Side-chain changes in a nanobody directed at a SWIM-type domain-containing protein

The target is a SWIM-type domain-containing protein from Methanomicrobiales.

Target sequence: MDVTGFFTRLQEEGELTPFLRDEIIRIFGDRGRKALKALDERRVKKYRDFFVVVGTSDEYIVEDEFCSCPVYLYRGGGCWHVLAVKIAALTGDFEEYDLWYQDSWNAGSPADKQYLS

Starting nanobody, numbered sequentially along the chain: QVQLQESGGGLVQAGGSLRLSCTTSGFTDSTYSMSWFRQAPGEEREFVGAIRVYNGRTDYADSVKGRFTISRDNAKNTFYLQMNSLKTEDTAVYYCAKLVHDSSGGGNRIRTYWGQGTQVTVSS

This is the structural model for those sequences.
């Protein structure tokens, strides 16, 4: 199926079926594989202001079609972080924090900020 | 280094207006947003509002919507918080904050830089 049909179907189903996972890899290739890995590893985080996608040694802000990663900033699109967030927004495959991102460093906050070391 | 300096705080009567300024230095292309936070005595710091650099979008806490406006002076690296219809509940130290993602730096991290704060006191 094409990109528009895929997202329509995903919205209708509300979850990643084995068929839809195969379609992600078929439609998006390597970006699809990276997005699926990130979703499976619970690396998509939702804050009150935006999503954050956690990489191996870094993290990126994702909001609408914007991403703070080098691929987006240099090329204007085509990164797997936006794809992962689009899928997560339709399936609920994210960890949600009822915090503004800037507040996630406060004591006692449920923060996933262990990128030191 | 990134430095932020707030100014414009003071004493004002309820119903009055005040404009805070935040001047920043050390800007990079990786600035994502500029924001205002506040902290009253004995309370946790709370979000007031923010502006996204990449598209100019603003967001506000429900408690200040319609009364506060964030704006930017593109030429002066200065951000403003216009506070109208002030209430005694708005009494706090107001902090300017800069959210940075530096894709050229080591670690590609999201960082927040804070100013020292400016006191706003709203009397009845």
């Amino acid at each position: 199926m094409d990109v528009t049909g895929f997202f329509t179907r995903l919205q209708e189903e509300g979850e990643l079926t084995p068929f839809l996972r195969d379609e992600i890899i078929r439609i998006f290739g390597d970006r699809g594989r990276k997005a699926l890995k990130a979703l499976d590893e619970r690396r998509v985080k939702k804050y009150r202001d935006f999503f954050v996608v956690v990489g191996t040694s870094d993290e990126y802000i994702v909001e609408d079609e914007f991403c703070s990663c080098p691929v987006y900033l240099y090329r204007g699109g085509g990164c797997w972080h936006v794809l992962a967030v689009k899928i997560a927004a339709l399936t609920g495959d994210f960890e949600e924090y009822d915090l503004w991102y800037q507040d996630s460093w406060n004591a006692g906050s449920p923060a996933d900020k262990q990128y030191l070391s | 280094q990134v430095q932020l300096q707030e100014s414009g705080g003071g004493l004002v009567q309820a119903g009055g207006s005040l404009r805070l300024s935040c001047t920043t230095s050390g800007f990079t292309d990786s600035t994502y947003s500029m924001s205002w936070f506040r902290q009253a005595p004995g309370e946790e710091r709370e979000f007031v509002g923010a502006i996204r650099v990449y598209n100019g979008r603003t967001d506000y806490a429900d408690s200040v919507k319609g009364r506060f406006t964030i704006s930017r002076d593109n030429a002066k690296n200065t951000f403003y918080l216009q506070m109208n219809s002030l209430k005694t509940e708005d009494t706090a130290v107001y902090y300017c904050a800069k959210l940075v993602h530096d894709s050229s730096g080591g670690g590609n991290r999201i960082r927040t830089y804070w100013g020292q704060g400016t006191q706003v006191t709203v009397s009845s």

The structures and binding effects described here all come from computational prediction, and none has been measured.

The first step makes the change R111Y in the binder's CDR3, and the variant ranks lower than the starting design. R111 has no persistent contact with the target, yet with tyrosine in its place the complex cannot be modelled reliably. The contacts do not explain this result, and the starting design remains the incumbent.

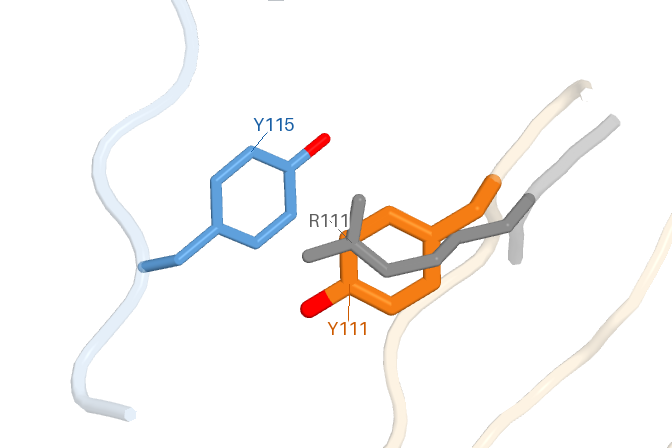
R111Y is shown with target Y115, with the old side chain in gray, the new one in orange and the target in blue. These views use one predicted model apiece and draw its polar contacts as dashes; a bond that most other predictions lack is treated as absent in the text.

The next change, R52N in CDR2, is predicted to diminish binding sharply. In the incumbent, R52 forms a salt bridge with target E63 and a hydrogen bond to the backbone of target D49. Asparagine is neutral and much shorter, so it probably cannot span these two partners. The variant has no dependable binding mode, and arginine is retained.

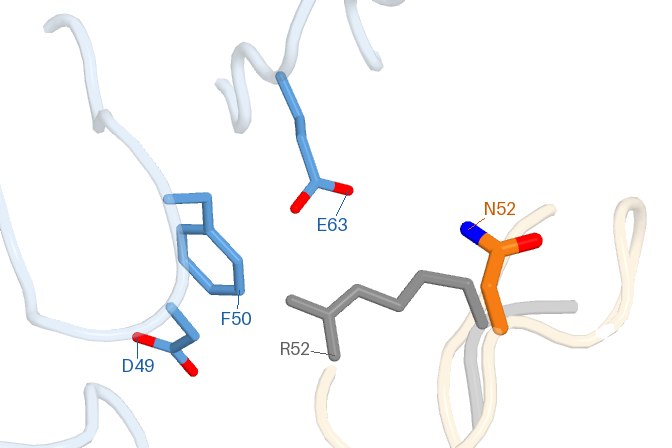
R52N, laid onto the earlier design's pose, is shown with target D49, F50 and E63.

S35R+L99F alters CDR1 and CDR3 together, and predicted affinity decreases greatly. Binder S35 only grazes target Q102, while L99 rests against target F50, Y101 and Q102. Both replacements are larger and may crowd this region, but the variant cannot be placed with confidence, and neither change can be blamed individually. Both are discarded.

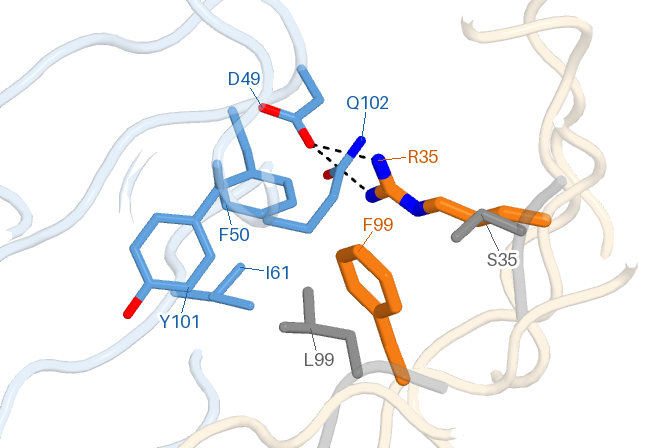
S35R+L99F is shown with target D49, F50, I61, Y101 and Q102.

T112N, near the end of CDR3, is predicted to boost binding. Threonine makes only marginal contact with target Q102, whereas asparagine hydrogen-bonds to it and lies against both it and target W105. The amide probably carries a polar group just far enough to engage the glutamine. Other contacts rearrange as well: binder I110 gains contact with target W105, for example, while binder R57 loses its salt bridge with target D64. The variant becomes the incumbent.

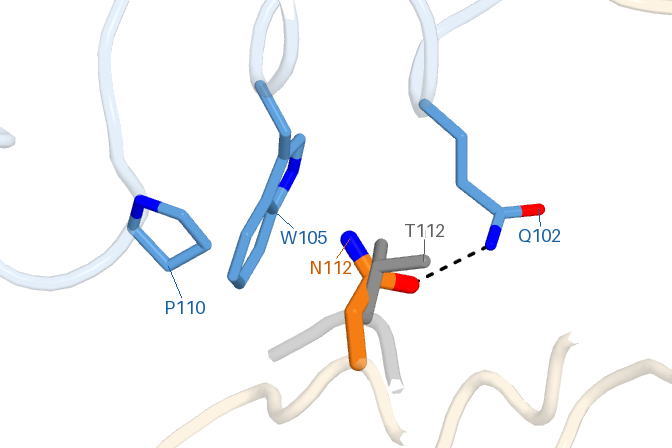
T112N is shown with target Q102, W105 and P110.

With Y54D in CDR2, the design ranks far lower. Y54 lies against target F66 and hydrogen-bonds to both the side chain and the backbone of target E63. Aspartate removes the ring and brings a negative charge toward that glutamate, and either effect could account for the absence of a reliable modelled complex. Tyrosine stays.

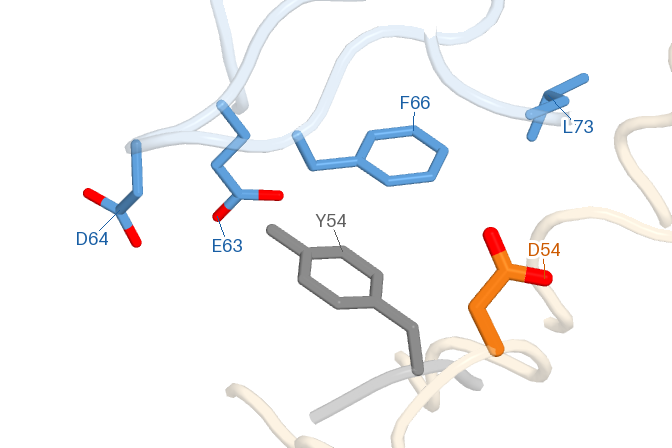
Y54D is shown with target E63, D64, F66 and L73.

The CDR1 change S30D is predicted to be harmless, though it brings no gain. Neither serine nor aspartate keeps up any contact with the target, so the added charge seems to fall outside the working interface. The change is not carried forward.

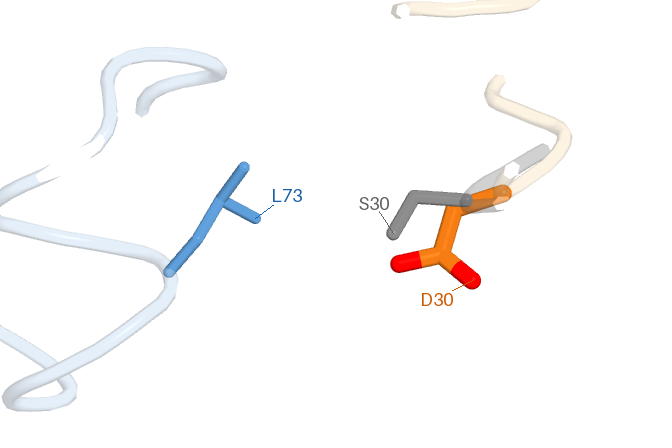
S30D is shown with target L73.

N55R in CDR2 leaves predicted affinity about the same. Asparagine only brushes target E63 and D64, while arginine forms a salt bridge with D64. However, binder R52 loses its hydrogen bond to the backbone of target D49, and binder Y54 loses one to target E63, although both gain packing contacts. The new charge pair may simply be offset by the disturbance to its neighbors, and the incumbent stands.

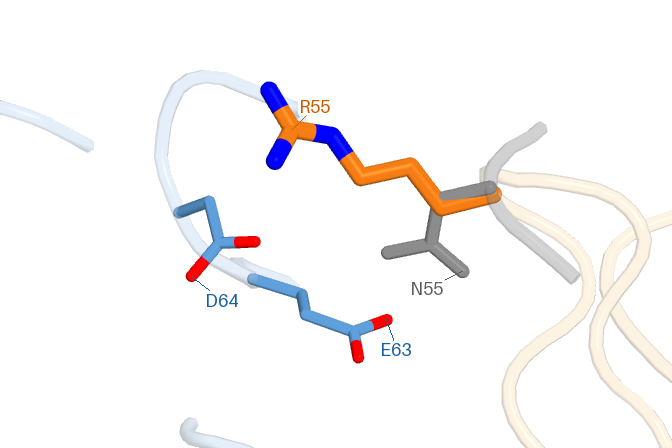
N55R is shown with target E63 and D64.

Y32R, in CDR1, is predicted to be very harmful. Y32 sits against a hydrophobic patch formed by target F50, I61 and F66, and hydrogen-bonds to target E63. Arginine could in principle pair with the glutamate, but it is probably a poor substitute for an aromatic ring against nonpolar side chains. No convincing arrangement of the two proteins emerges, and the change is rejected.

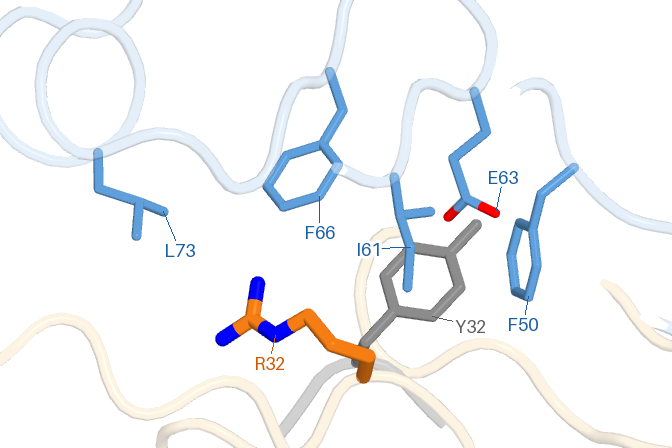
Y32R is shown with target F50, I61, E63 and F66.

The step to H101T in CDR3 ranks level with the incumbent. Histidine touches target S68 and L73 and hydrogen-bonds to the S68 backbone. Threonine keeps only the packing against S68, and binder L99 also loses contact with target I61. These interactions appear to contribute little, but with no predicted gain, histidine is kept.

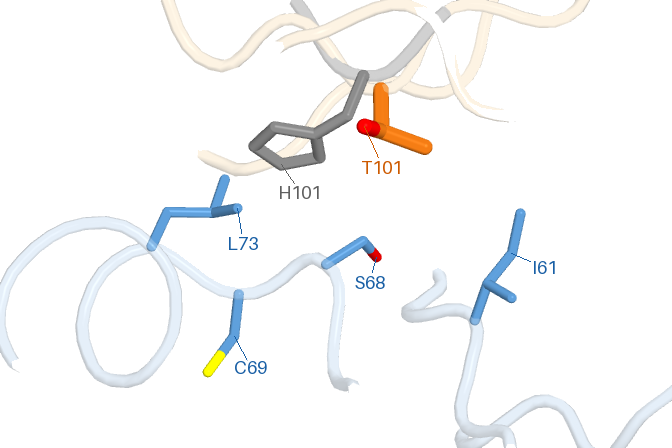
H101T is shown with target I61, S68, C69 and L73.

Returning to CDR2, R52L causes a large decrease in predicted affinity. Leucine can reproduce neither the salt bridge with target E63 nor the hydrogen bond to the backbone of target D49, and the binder's placement becomes uncertain. A polar and a nonpolar replacement have now fared similarly, which suggests that the site depends on the charge and reach of arginine. R52 is again retained.

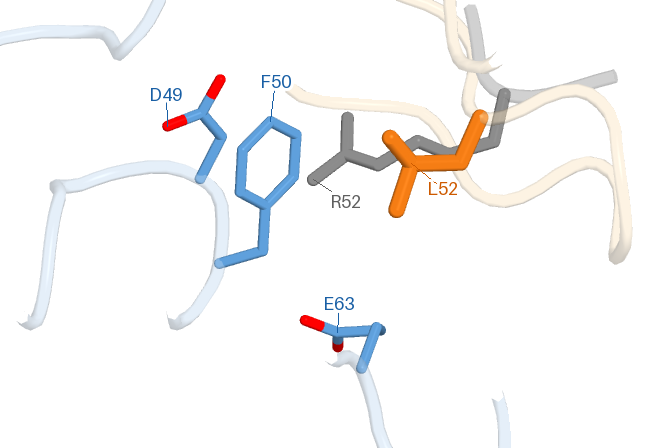
R52L is shown with target D49, F50 and E63.

I110L in CDR3 is predicted to be neutral. Isoleucine lies against target E59, Y60, I61, Y101 and W105. Its isomer keeps E59, I61 and Y101, while elsewhere binder F37 picks up target D103 and binder R52 packs against target E63. Either aliphatic shape seems able to cover the center of this surface, and the incumbent keeps isoleucine.

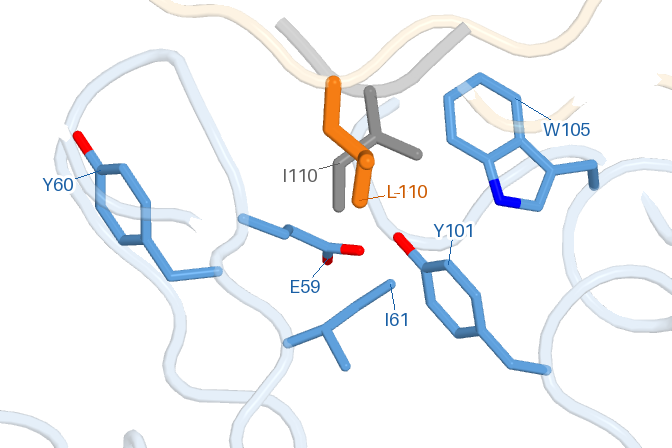
I110L is shown with target E59, Y60, I61, Y101 and W105.

Y54F+N108S, spanning CDR2 and CDR3, makes no appreciable difference to predicted binding. Phenylalanine gives up the hydrogen bonds to target E63 but packs against it and still meets target F66. Serine touches target P70, as asparagine does. Unless the two changes compensate for each other, the hydroxyl of binder Y54 is dispensable while the ring remains. Neither change is adopted.

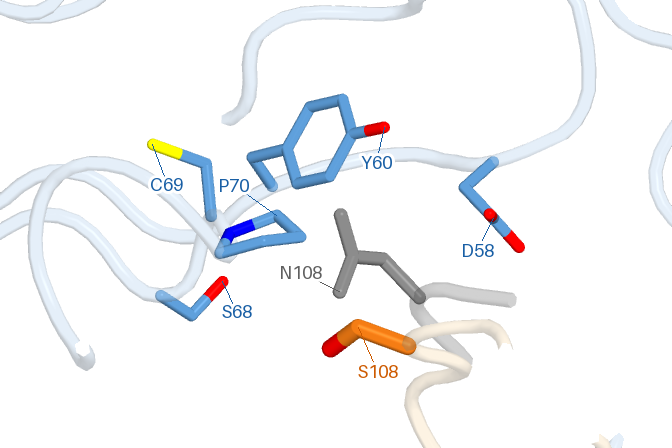
N108S is shown with target D58, Y60, S68, C69 and P70.

After D59Q in CDR2, the ranking is essentially unchanged. Both side chains rest against target W100, so this contact apparently does not require a negative charge. Binder R52 and L99 gain contact with target F50, and binder R57 recovers its salt bridge with target D64, but these additions bring no predicted benefit. Aspartate stays.

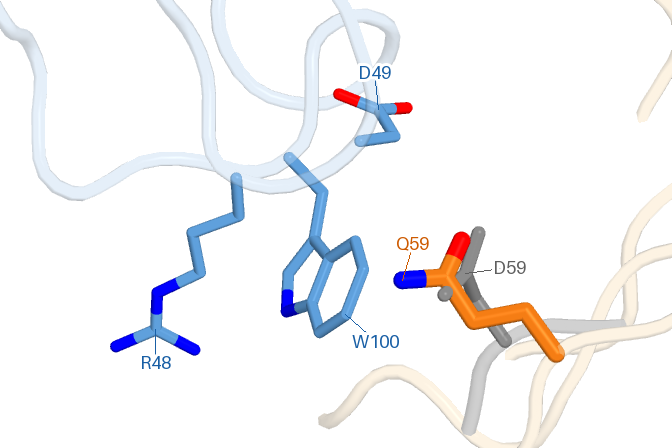
D59Q is shown with target R48, D49 and W100.

The CDR3 change R109W also ranks alongside the incumbent. It exchanges a salt bridge with target D58 for tryptophan packing along target S57, D58 and E59, and the binder shifts on the target. Binder R57 now pairs with target D64, but binder D59 comes close to the like-charged target E63, and some packing is redistributed. Gains and losses plausibly cancel, and the change is set aside.

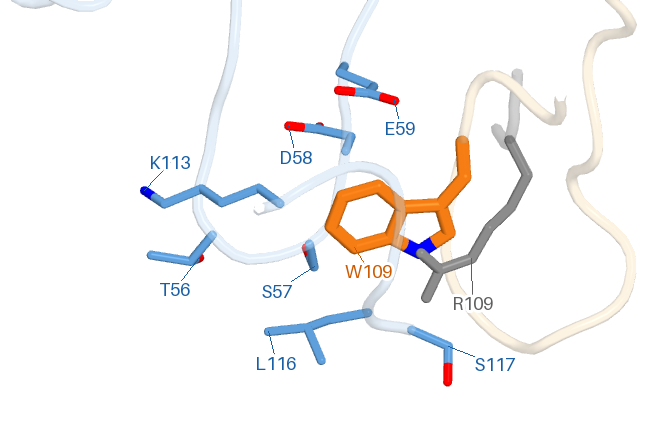
R109W is shown with target residues including S57, D58 and E59.

Y32F+G107R, in CDR1 and CDR3, is predicted to be helpful. Phenylalanine preserves the contacts with target F50, I61 and F66 while dropping the hydrogen bond to target E63. Where glycine has no lasting contact, arginine forms a hydrogen bond to target S57 and a salt bridge with target D58. The added polar contacts and a more nonpolar ring on the hydrophobic patch are both plausible causes, and this step cannot separate them. Both changes join T112N in the new incumbent.

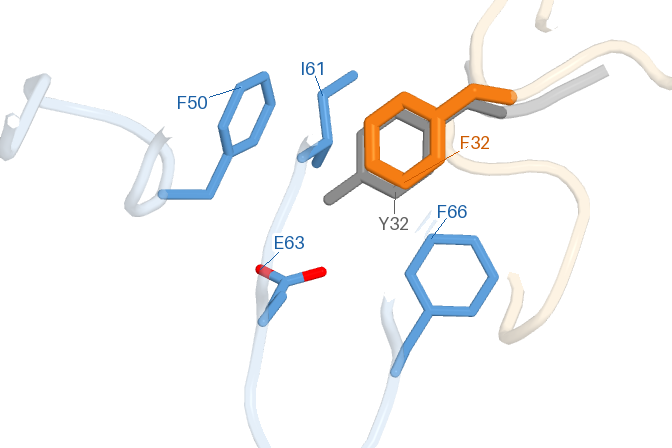
Y32F is shown with target F50, I61, E63 and F66.

With Y54I+S103R, in CDR2 and CDR3, predicted affinity decreases. Isoleucine still touches target F66 but lacks the ring and the hydrogen bond to target E63. Binder position 103 remains peripheral, with serine skimming target Y74 and arginine skimming target L73 and Y74. Binder H101 also loses contact with target L73, while binder R57 gains a salt bridge with target D64. The loss cannot be assigned to one change from this step alone, and both are dropped.

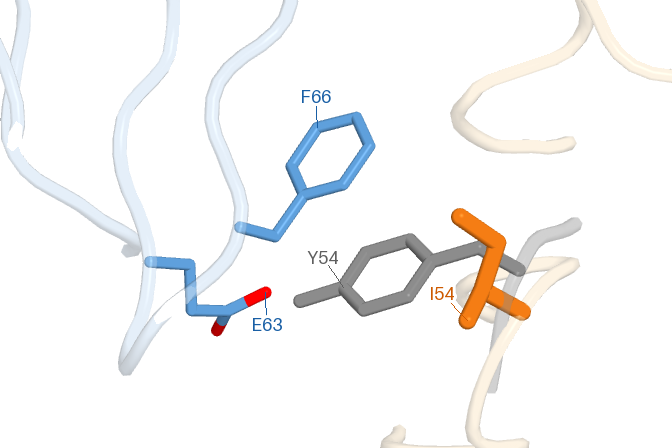
Y54I is shown with target E63 and F66.

R111Y is then tried on the present incumbent, and this time it ranks higher. Arginine and tyrosine alike make only glancing contact with target W105, so direct contacts do not explain the gain. The effect may be indirect, through the shape of CDR3: binder N108 leaves target S68 and P70 for target D58, to which its backbone hydrogen-bonds, and binder S103 settles against target P70. The change is kept, and its opposite outcome in the starting design shows that a predicted effect can depend on the surrounding sequence.

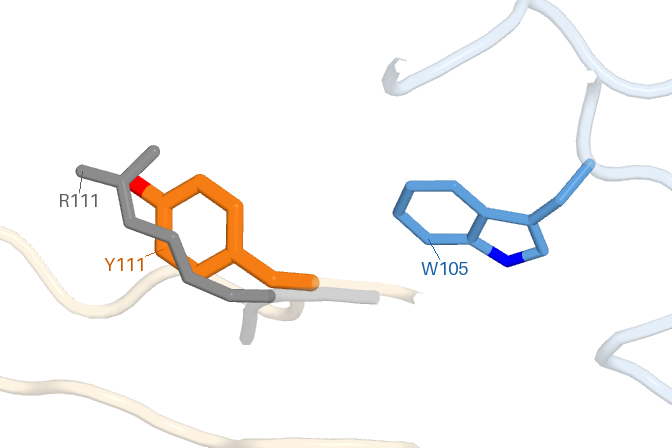
R111Y is shown with target W105.

Made on its own, Y54I is predicted to diminish binding severely. Contact with target F66 again survives while the hydrogen bond to target E63 disappears, and binder N108 loses its hydrogen bonds with the backbone of target E59 and with target Y60. Since phenylalanine also lacks the bond to E63 and was tolerated in an earlier pair, the likelier cause is the exchange of a flat aromatic ring for a shorter, branched side chain. The incumbent is unchanged.

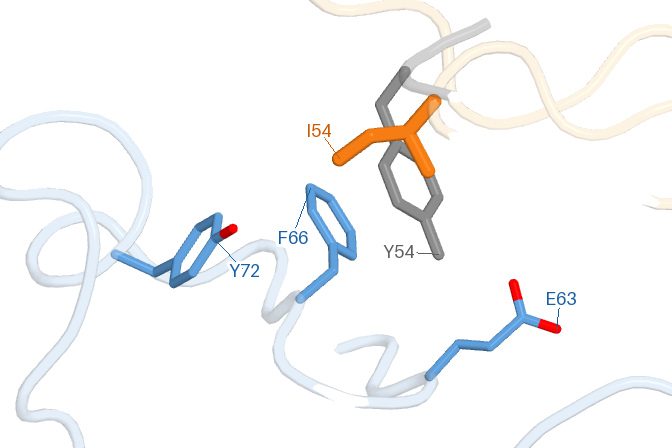
Y54I is shown with target E63, F66 and Y72.

The best design overall carries Y32F+G107R+R111Y+T112N. It ranks far higher than the starting nanobody, and its interface is predicted with moderate confidence.

Final sequence: QVQLQESGGGLVQAGGSLRLSCTTSGFTDSTFSMSWFRQAPGEEREFVGAIRVYNGRTDYADSVKGRFTISRDNAKNTFYLQMNSLKTEDTAVYYCAKLVHDSSGGRNRIYNYWGQGTQVTVSS

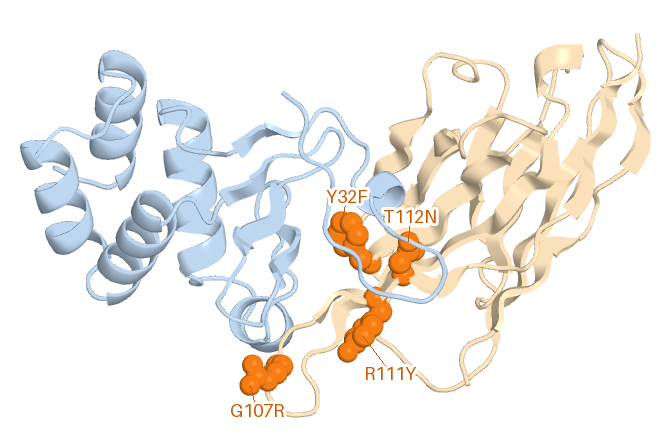
The whole final complex is shown with the target in pale blue, the binder in pale orange and the side chains that differ from the start as orange spheres.

Against this target, the predictions favor a binder that covers the hydrophobic patch of target F50, I61 and F66 while satisfying the adjacent target E63. That means aromatic rings at binder positions 32 and 54, where the tyrosine hydroxyls appear optional, and arginine at position 52 to link target E63 with the backbone of target D49. Binder R57 supplies another positive charge to the same glutamate.

Around target W100, Y101, Q102 and W105, the modelled interface rests on binder framework residues F37 and F47, together with L99 and an aliphatic side chain at 110, either isoleucine or leucine. Asparagine is favored at binder position 112, where it hydrogen-bonds to target Q102, as the small S35 also does in the final model. Along target S57 to Y60, binder N108 and R109 provide hydrogen bonds, although both positions tolerated a replacement in an earlier incumbent. Arginine at binder position 107 is supported only in combination with F32, and its contacts do not persist in the final model. Tyrosine at 111 is favored only with the other retained changes present.

The predictions disfavor a shorter, neutral residue at binder position 52, a charged residue in place of either aromatic ring, isoleucine at 54, and the joint enlargement of 35 and 99. They are largely indifferent to the replacements tried at binder positions 30, 55, 59 and 101, and a new contact does not by itself imply higher predicted affinity.